Researcher: How does an antibody grip a loop where hydrophobic side chains sit between an aspartate and an arginine, with glutamates nearby? That is the problem posed by this site on a DNA-binding protein from Bacteroidota.

The target sequence is: MTKETYKATLKHDTGTVTLTVVSLSGKQGAIQQIKTAEGCPECAIADIVQIDKNTIQDEMKAKTIEEAKSLAKGKSLEKQYKAEAIYIIYCNRTKYFYIDTDSLIRLWEQLIGYYENGTYTAEKSQS

The starting antibody Fv is: VH: QITLKESGPTLVKPTQTLTLTCTFSGFSLNSHRVHVSWIRQPPGKALEWLALIRFKGPPINNPSLKSRLTVTKDTSKNQVVLTMTNMDPVDTATYYCARSGNTYAFDYWGQGTLVTVSS VL: DIQMTQSPSSLSTSVGDRVTITCRASQGIDYGLAWYQQKPGKAPKLLIYEASALQSGVASRFSGSGSGTDFTFTISSLQPEDVATYFCQQDESKPWTFGQGTKLEIK

Folding the sequences together gives this model.
């Protein structure tokens, strides 16, 4: 699932309004969210362009450690992440694993391990 | 025990470049559980987070100062260096380095160094 | 950027009194809030993190509560050594931002 950010321009009686919208279901999802939130017809959307595409955080959750490792390994092999570590974090509130490039965690979270260039390192015990 | 200390010039002229060094002991930036930040406080004003330095990955700078800030580290010396270009009197502040350990909050701080920018 | 607004800006009260300071975030920050004490000429000292967790070595008269946008810091019984400026900081969203502080004095 891909998180995409759009910049939309709406025509108003008093001029134009520019909105930033995040969608998990592509451009059509962004259009529907604008229609619902603004109560406007689709034709009021004068322009809508994708300004960002992001698969990190909210879309990189997993129910099992095996899924989380698969996601983190794949991410660690992408060219833009060659200098990064891709951490696997377990959230005790949601009961999901997620991946992140940031290693600091909340009280209800546990750092599981990380991938660098396809190689896994397990985190020992928390100190 | 964990300590951090800021060092560098206390007086700079407008347009000059400031370089500050944070030297720390009792921990090192060889762990994914520890970050070091630069934070400043203008006299009588709120603290402002400037930058974050971590073991892996690039430093993260406050966007409001991004083009002026460069942060580097020397893990063998337990040092983090802040470079800030085009100093202005509004940049007069006490500059701190601080540690985040395991969590996001800053659990250890240096004593701070006052940097005055005046002509 | 997330703006942190503290109230009150200053407070004067008596030893033994209960002190309450509030902090409001301009956007939801979940539990990503810390409270610091800063005495004149000194670096800040962490008291509370994750909205309500007491930092190791900090007296139990200090406490924090809240989530989302509204947070409260409490000193259950003010002591003479608690004279300081107190401020909150959000650490949910970069850039991390601080409140302007509350100056606490004893009558």
């Amino acid at each position: 699932m891909t998180k995409e950010t759009y910049k939309a321009t709406l025509k108003h009686d008093t001029g134009t309004v520019t909105l930033t919208v995040v969608s998990l279901s592509g451009k059509q999802g962004a259009i529907q969210q604008i229609k619902t939130a603004e109560g406007c017809p689709e034709c009021a959307i004068a322009d809508i362009v994708q300004i960002d595409k992001n698969t990190i955080q909210d879309e990189m959750k997993a129910k099992t450690i095996e899924e989380a490792k698969s996601l983190a390994k794949g991410k660690s092999l992408e060219k833009q992440y060659k200098a990064e570590a891709i951490y696997i974090i377990y959230c005790n509130r949601t009961k999901y694993f997620y991946i992140d490039t940031d290693s600091l965690i909340r009280l209800w979270e546990q750092l599981i391990g990380y991938y660098e260039n396809g190689t896994y390192t397990a985190e020992k015990s928390q100190s | 025990q964990i300590t951090l200390k800021e060092s560098g010039p206390t007086l700079v002229k407008p347009t000059q470049t400031l370089t500050l060094t944070c030297t720390f002991s009792g921990f090192s930036l060889n762990s994914h559980r520890v970050h070091v930040s630069w934070i400043r406080q203008p006299p009588g004003k709120a603290l402002e987070w400037l930058a974050l330095i971590r073991f892996k990955g690039p430093p993260i700078n406050n966007p409001s100062l991004k083009s002026r800030l460069t942060v580097t580290k020397d893990t063998s010396k337990n040092q983090v260096v802040l470079t800030m270009t085009n100093m202005d009197p509004v940049d007069t502040a006490t500059y701190y380095c601080a540690r985040s350990g395991n969590t996001y909050a800053f659990d250890y701080w240096g004593q701070g160094t006052l940097v005055t920018v005046s002509s | 950027d997330i703006q942190m607004t503290q109230s009150p800006s200053s407070l004067s009260t008596s030893v033994g009194d209960r002190v309450t300071i509030t902090c409001r975030a301009s956007q939801g920050i979940d539990y990503g809030l810390a409270w610091y004490q800063q005495k004149p000429g000194k670096a800040p000292k962490l008291l509370i993190y994750e909205a309500s967790a007491l930092q190791s070595g900090v007296a139990s008269r200090f406490s924090g509560s809240g989530s989302g946008t509204d947070f409260t810091f409490t000193i259950s019984s003010l002591q003479p050594e608690d004279v300081a400026t107190y401020f909150c900081q959000q650490d949910e969203s970069k850039p991390w931002t601080f409140g302007q502080g509350t100056k606490l004095e004893i009558k």

Modeller: All structures and binding effects here are computed predictions, not experimental measurements. Numbering is sequential along each chain, without an antibody scheme. Each variant is compared with the baseline, the best design so far.

Researcher: What does heavy Thr103Gly do in CDR-H3?

Modeller: Predicted binding is about the same, so threonine stays. It only grazes target Leu104 and Ile105. Glycine adds a backbone hydrogen bond with target Ile105, but heavy Tyr104 stops packing there, perhaps offsetting the gain.

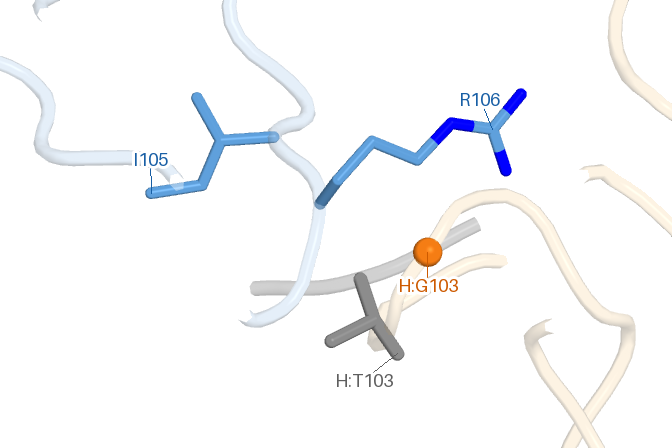
Heavy Thr103Gly near target Ile105 and Arg106, with the old residue gray, the new orange and the target blue. These views use one predicted model apiece and draw its polar contacts as dashes; only those that persist from model to model count as bonds in the text.

Researcher: And heavy Gly57Tyr, in CDR-H2?

Modeller: The calculation disfavors it. Glycine lightly contacts target Ala83 and Glu84. Tyrosine cannot be placed reliably, so its contacts offer no explanation.

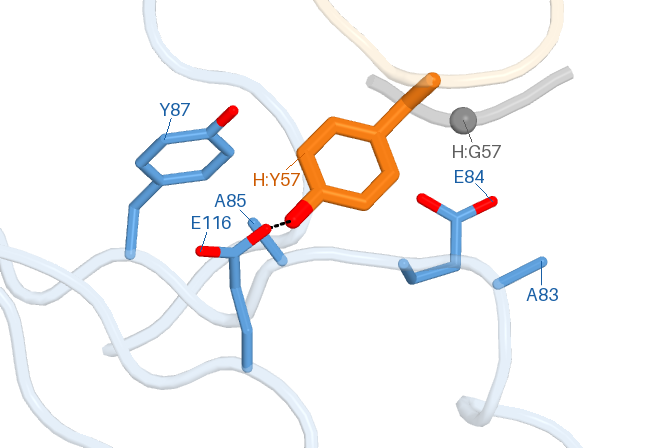
Heavy Gly57Tyr near target Ala83, Glu84 and Ala85.

Researcher: What about heavy Arg33Tyr, in CDR-H1?

Modeller: Predicted affinity holds level, and arginine stays. Its salt bridge to target Glu123 becomes a hydrogen bond, while tyrosine adds packing against target Leu111, plausibly an even trade.

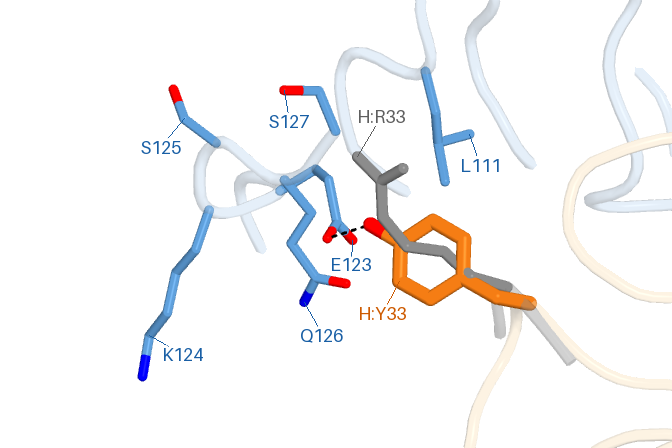
Heavy Arg33Tyr with target Leu111, Glu123 and Gln126.

Researcher: Suppose heavy Asn102Gln in CDR-H3 comes together with light Gly32Ala in CDR-L1?

Modeller: The predicted effect is positive, and both enter the baseline. Glutamine keeps the backbone pairing with target Ile105, packs against it and hydrogen-bonds to the backbone of target Ser103. Light residue 32 hardly contacts target Arg106 either way, and heavy His35 loses its bond to target Asp102. This variant cannot apportion credit between the substitutions.

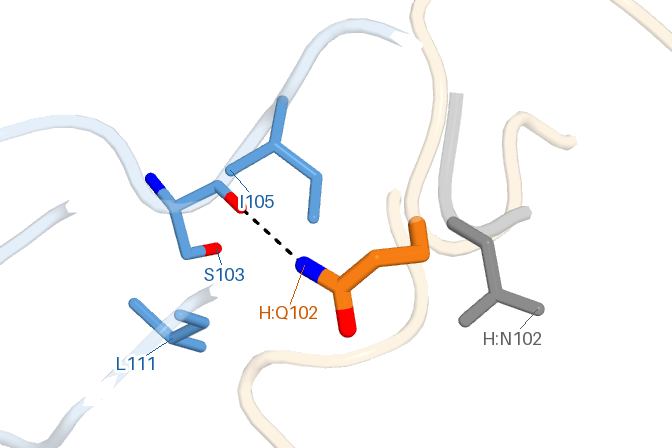
Heavy Asn102Gln, with the old binder overlaid on the new pose, near target Ser103, Ile105 and Leu111.

Researcher: How does heavy His35Tyr fare in CDR-H1?

Modeller: Computed binding goes up, making this the baseline. Histidine bonds to target Ser103 and rests against Leu104. Tyrosine keeps that packing and hydrogen-bonds to both target Asp102 and the Ser103 backbone. Its longer reach probably suits this polar stretch of loop.

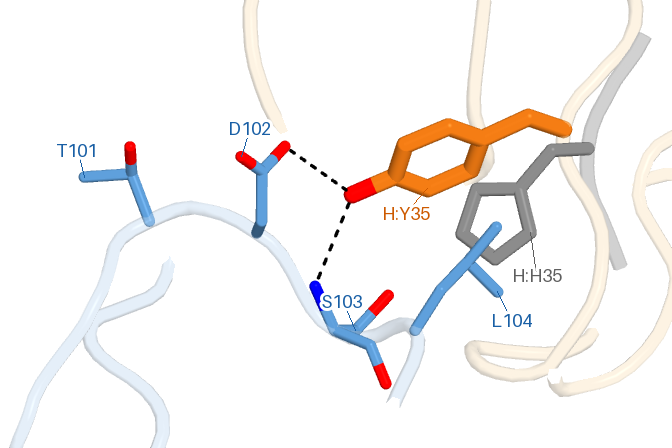
Heavy His35Tyr with target Asp102, Ser103 and Leu104.

Researcher: What happens with light Glu92Leu, in CDR-L3?

Modeller: Predicted binding is stronger, so leucine is carried forward. The salt bridge to target Arg106 disappears, and leucine scarcely reaches that residue, while heavy Arg33 regains packing against target Gln126. The contacts do not clearly explain the gain. With light Glu50 and Asp91 already pairing with that target arginine, a third carboxylate may cost more to strip of water than it returns.

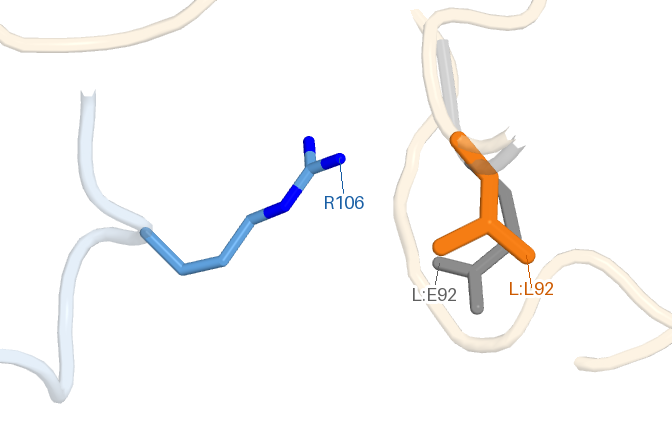
Light Glu92Leu beside target Arg106.

Researcher: And the reversion heavy Tyr35His?

Modeller: Predicted affinity is far lower. Histidine still bonds to target Asp102 and packs against Leu104, but the bond to the target Ser103 backbone goes, as does the bridge from heavy Arg54 to target Asp102. Tyrosine appears to support a network of polar contacts.

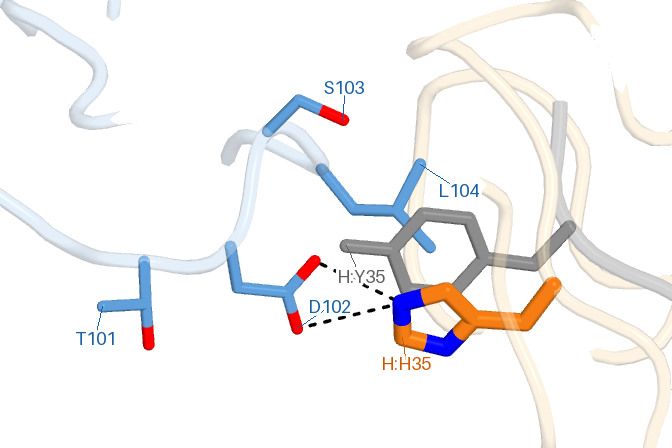
Heavy Tyr35His with target Asp102, Ser103 and Leu104.

Researcher: What of the reversion heavy Gln102Asn?

Modeller: The predicted effect is neutral, and glutamine remains. Both amide residues pair backbone to backbone with target Ile105, and asparagine also packs against it. The extra length seems unnecessary in this baseline.

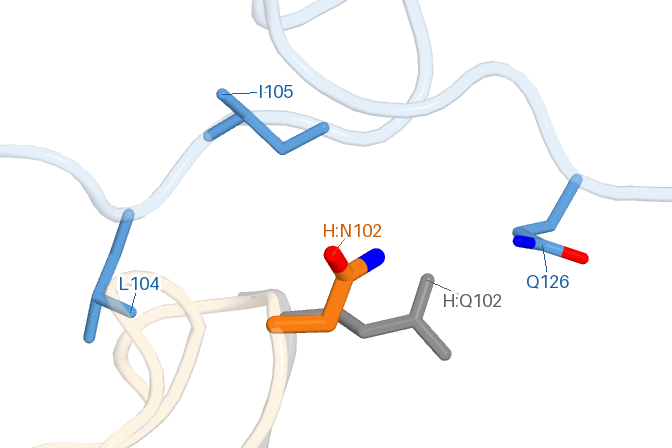
Heavy Gln102Asn near target Leu104, Ile105 and Gln126.

Researcher: In CDR-H2, what does heavy Arg54Met do?

Modeller: Computed binding goes down sharply. Arginine forms salt bridges with target Glu84 and Asp102 and bonds to the Thr101 backbone. Methionine merely brushes that threonine. It has neither the charge nor the side-chain hydrogen-bond donors, probably leaving both acids less well compensated despite new bonds elsewhere.

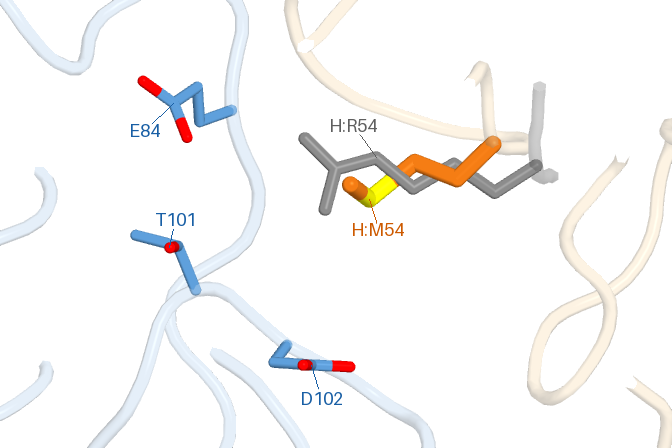
Heavy Arg54Met with target Glu84, Thr101 and Asp102.

Researcher: How about the framework substitution light Tyr49Arg?

Modeller: The calculation has no clear preference, so tyrosine stays. Its ring lies against target Leu107, which arginine hardly reaches, suggesting that this packing contributes little.

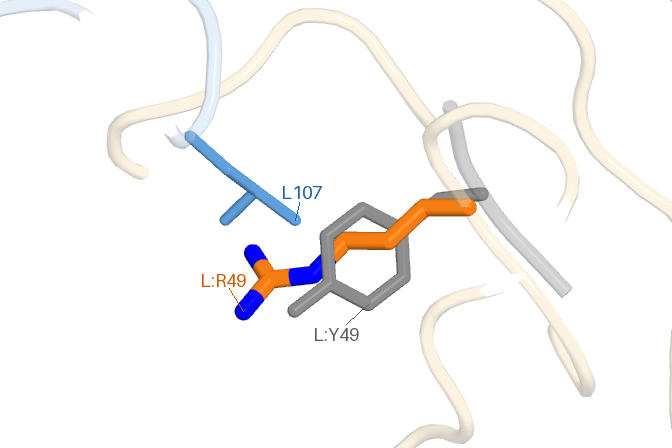
Light Tyr49Arg beside target Leu107.

Researcher: And heavy Tyr104Ile, in CDR-H3?

Modeller: Predicted binding is weaker. Isoleucine retains packing against target Leu104 and Arg106, but loses tyrosine's contact with target Asp102 and its hydrogen bond to the Leu104 backbone. Heavy Arg54 also loses its bridge to target Asp102, and heavy Gln102 its bond to target Ile105. Hydrophobic contact alone seems insufficient here.

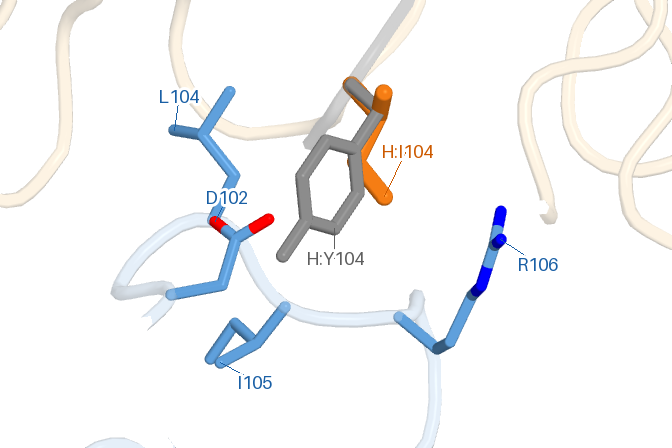
Heavy Tyr104Ile with target Asp102, Leu104, Ile105 and Arg106.

Researcher: What follows from heavy Gln102Leu?

Modeller: The predicted effect is negative. The backbone bond to target Ile105 survives, though heavy Arg33 loses packing against target Gln126. Since asparagine is tolerated, polarity may matter, but the contacts do not establish why.

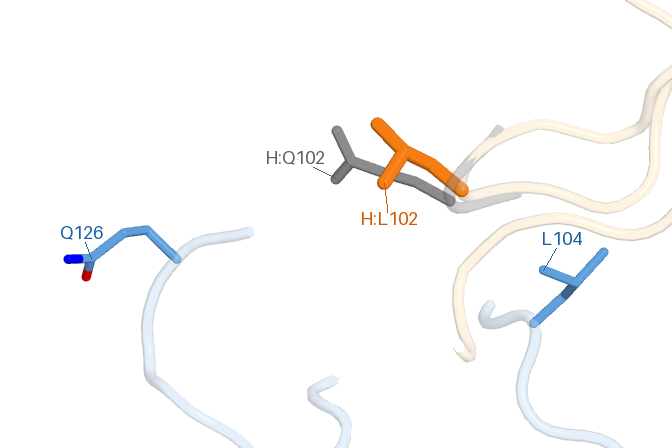
Heavy Gln102Leu near target Leu104 and Gln126.

Researcher: How does heavy Gly57Phe compare?

Modeller: Predicted affinity is lower. Where glycine makes little contact, the ring packs against target Glu84, Ala85 and Glu116. However, heavy Lys56 and Pro58 change contacts, and heavy Arg54 loses its bridge to target Asp102. With tyrosine also disfavored, this loop may need glycine's small size or backbone freedom.

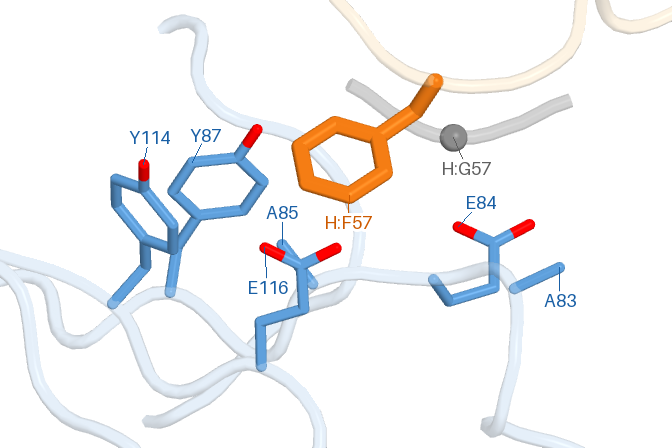
Heavy Gly57Phe with target Glu84, Ala85 and Glu116.

Researcher: What about light Asp91Asn, in CDR-L3?

Modeller: Computed binding is essentially unchanged, and aspartate stays. Asparagine keeps the backbone bond to target Arg106 and replaces the salt bridge with a hydrogen bond, so a neutral polar partner apparently suffices.

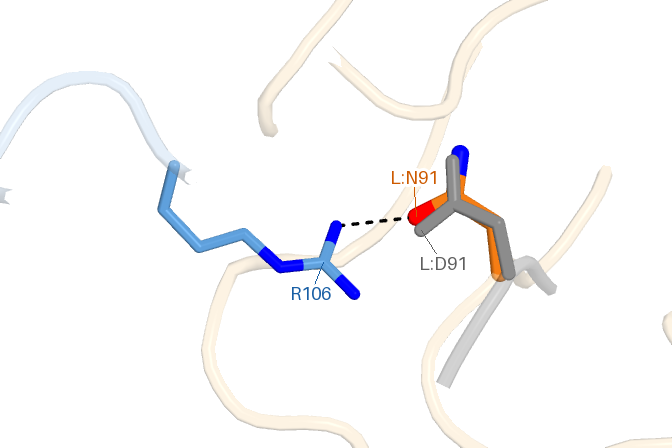
Light Asp91Asn beside target Arg106.

Researcher: And the reversion light Ala32Gly?

Modeller: Predicted affinity is similar, so alanine remains. Both residues only skim target Arg106. Neither member of the earlier pair, reverted alone, proves necessary in this baseline.

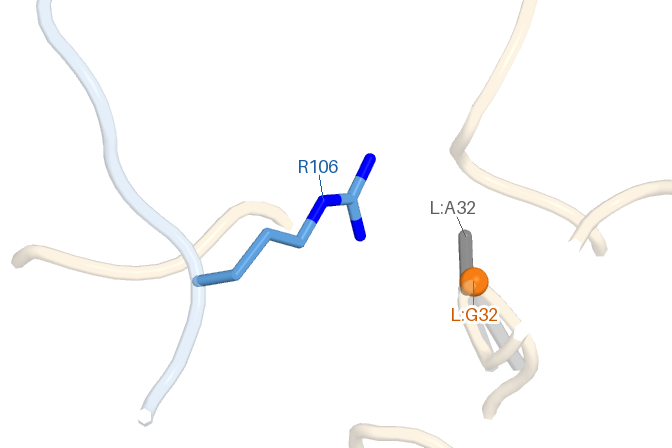
Light Ala32Gly beside target Arg106.

Researcher: What does light Tyr31Met do in CDR-L1?

Modeller: It leaves predicted binding about level, and tyrosine is kept. Both side chains lie against target Trp108, which apparently accepts a flexible hydrophobic partner as readily as a ring.

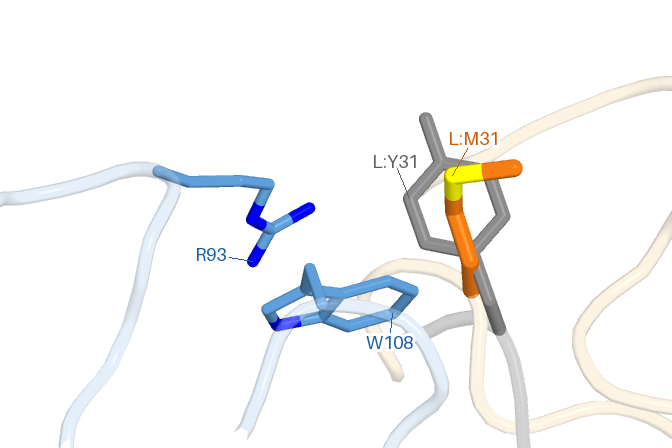
Light Tyr31Met near target Arg93 and Trp108.

Researcher: And heavy Tyr35Asn?

Modeller: This variant is disfavored by the calculation. Asparagine bonds to target Ser103 and packs against Leu104, but loses the bond to target Asp102. Heavy His32 also loses contacts with target Tyr87 and Ser103. Like histidine, asparagine may be too short to make both of tyrosine's hydrogen bonds.

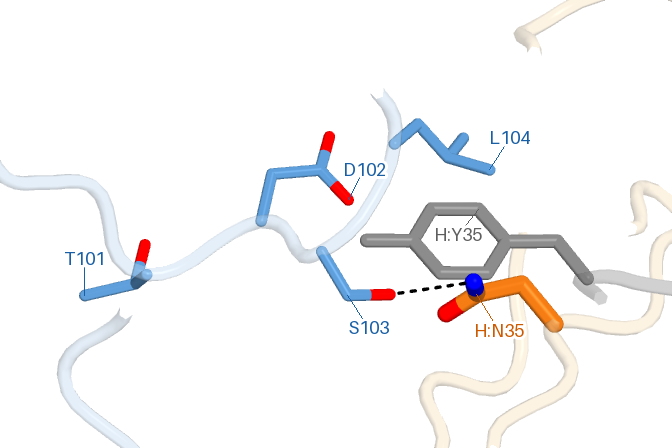
Heavy Tyr35Asn with target Asp102, Ser103 and Leu104.

Researcher: Which design is best overall?

Modeller: The one carrying heavy His35Tyr and Asn102Gln with light Gly32Ala and Glu92Leu. Its predicted binding is far stronger than the starting design's, and its interface is modelled with confidence.

Its sequence is: VH: QITLKESGPTLVKPTQTLTLTCTFSGFSLNSHRVYVSWIRQPPGKALEWLALIRFKGPPINNPSLKSRLTVTKDTSKNQVVLTMTNMDPVDTATYYCARSGQTYAFDYWGQGTLVTVSS VL: DIQMTQSPSSLSTSVGDRVTITCRASQGIDYALAWYQQKPGKAPKLLIYEASALQSGVASRFSGSGSGTDFTFTISSLQPEDVATYFCQQDLSKPWTFGQGTKLEIK

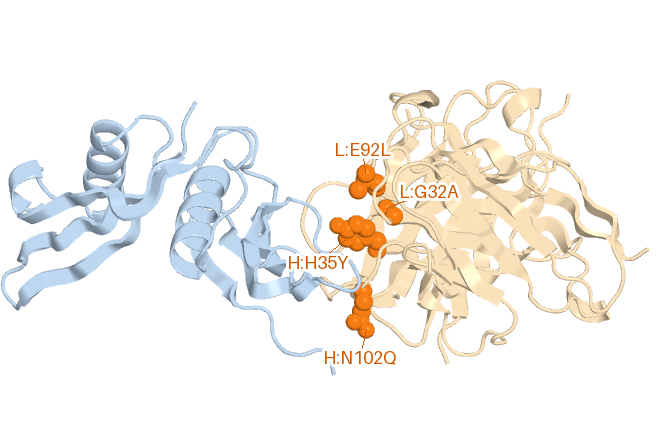
The final complex, with the target pale blue, the binder pale orange and side chains that differ from the start as orange spheres.

Researcher: What does this target want from a binder?

Modeller: The predictions favor a heavy-chain polar network around the target loop from Thr101 to Ile105. Heavy Arg54 supplies positive charge to target Glu84 and Asp102, while heavy Tyr35 and Tyr104 combine packing against target Leu104 with hydrogen bonds to the loop's backbone. They also favor an amide over leucine at heavy 102, glycine at heavy 57, and leucine over glutamate at light 92. Heavy 33 and 103 and light 31, 32, 49 and 91 tolerate the alternatives tried.

The changes to avoid, by these predictions, are shorter side chains at heavy 35, aromatic rings at heavy 57, and purely hydrophobic replacements at heavy 54, 102 or 104. Preserving that network appears to matter more than adding packing at its edge or surrounding target Arg106 with acids.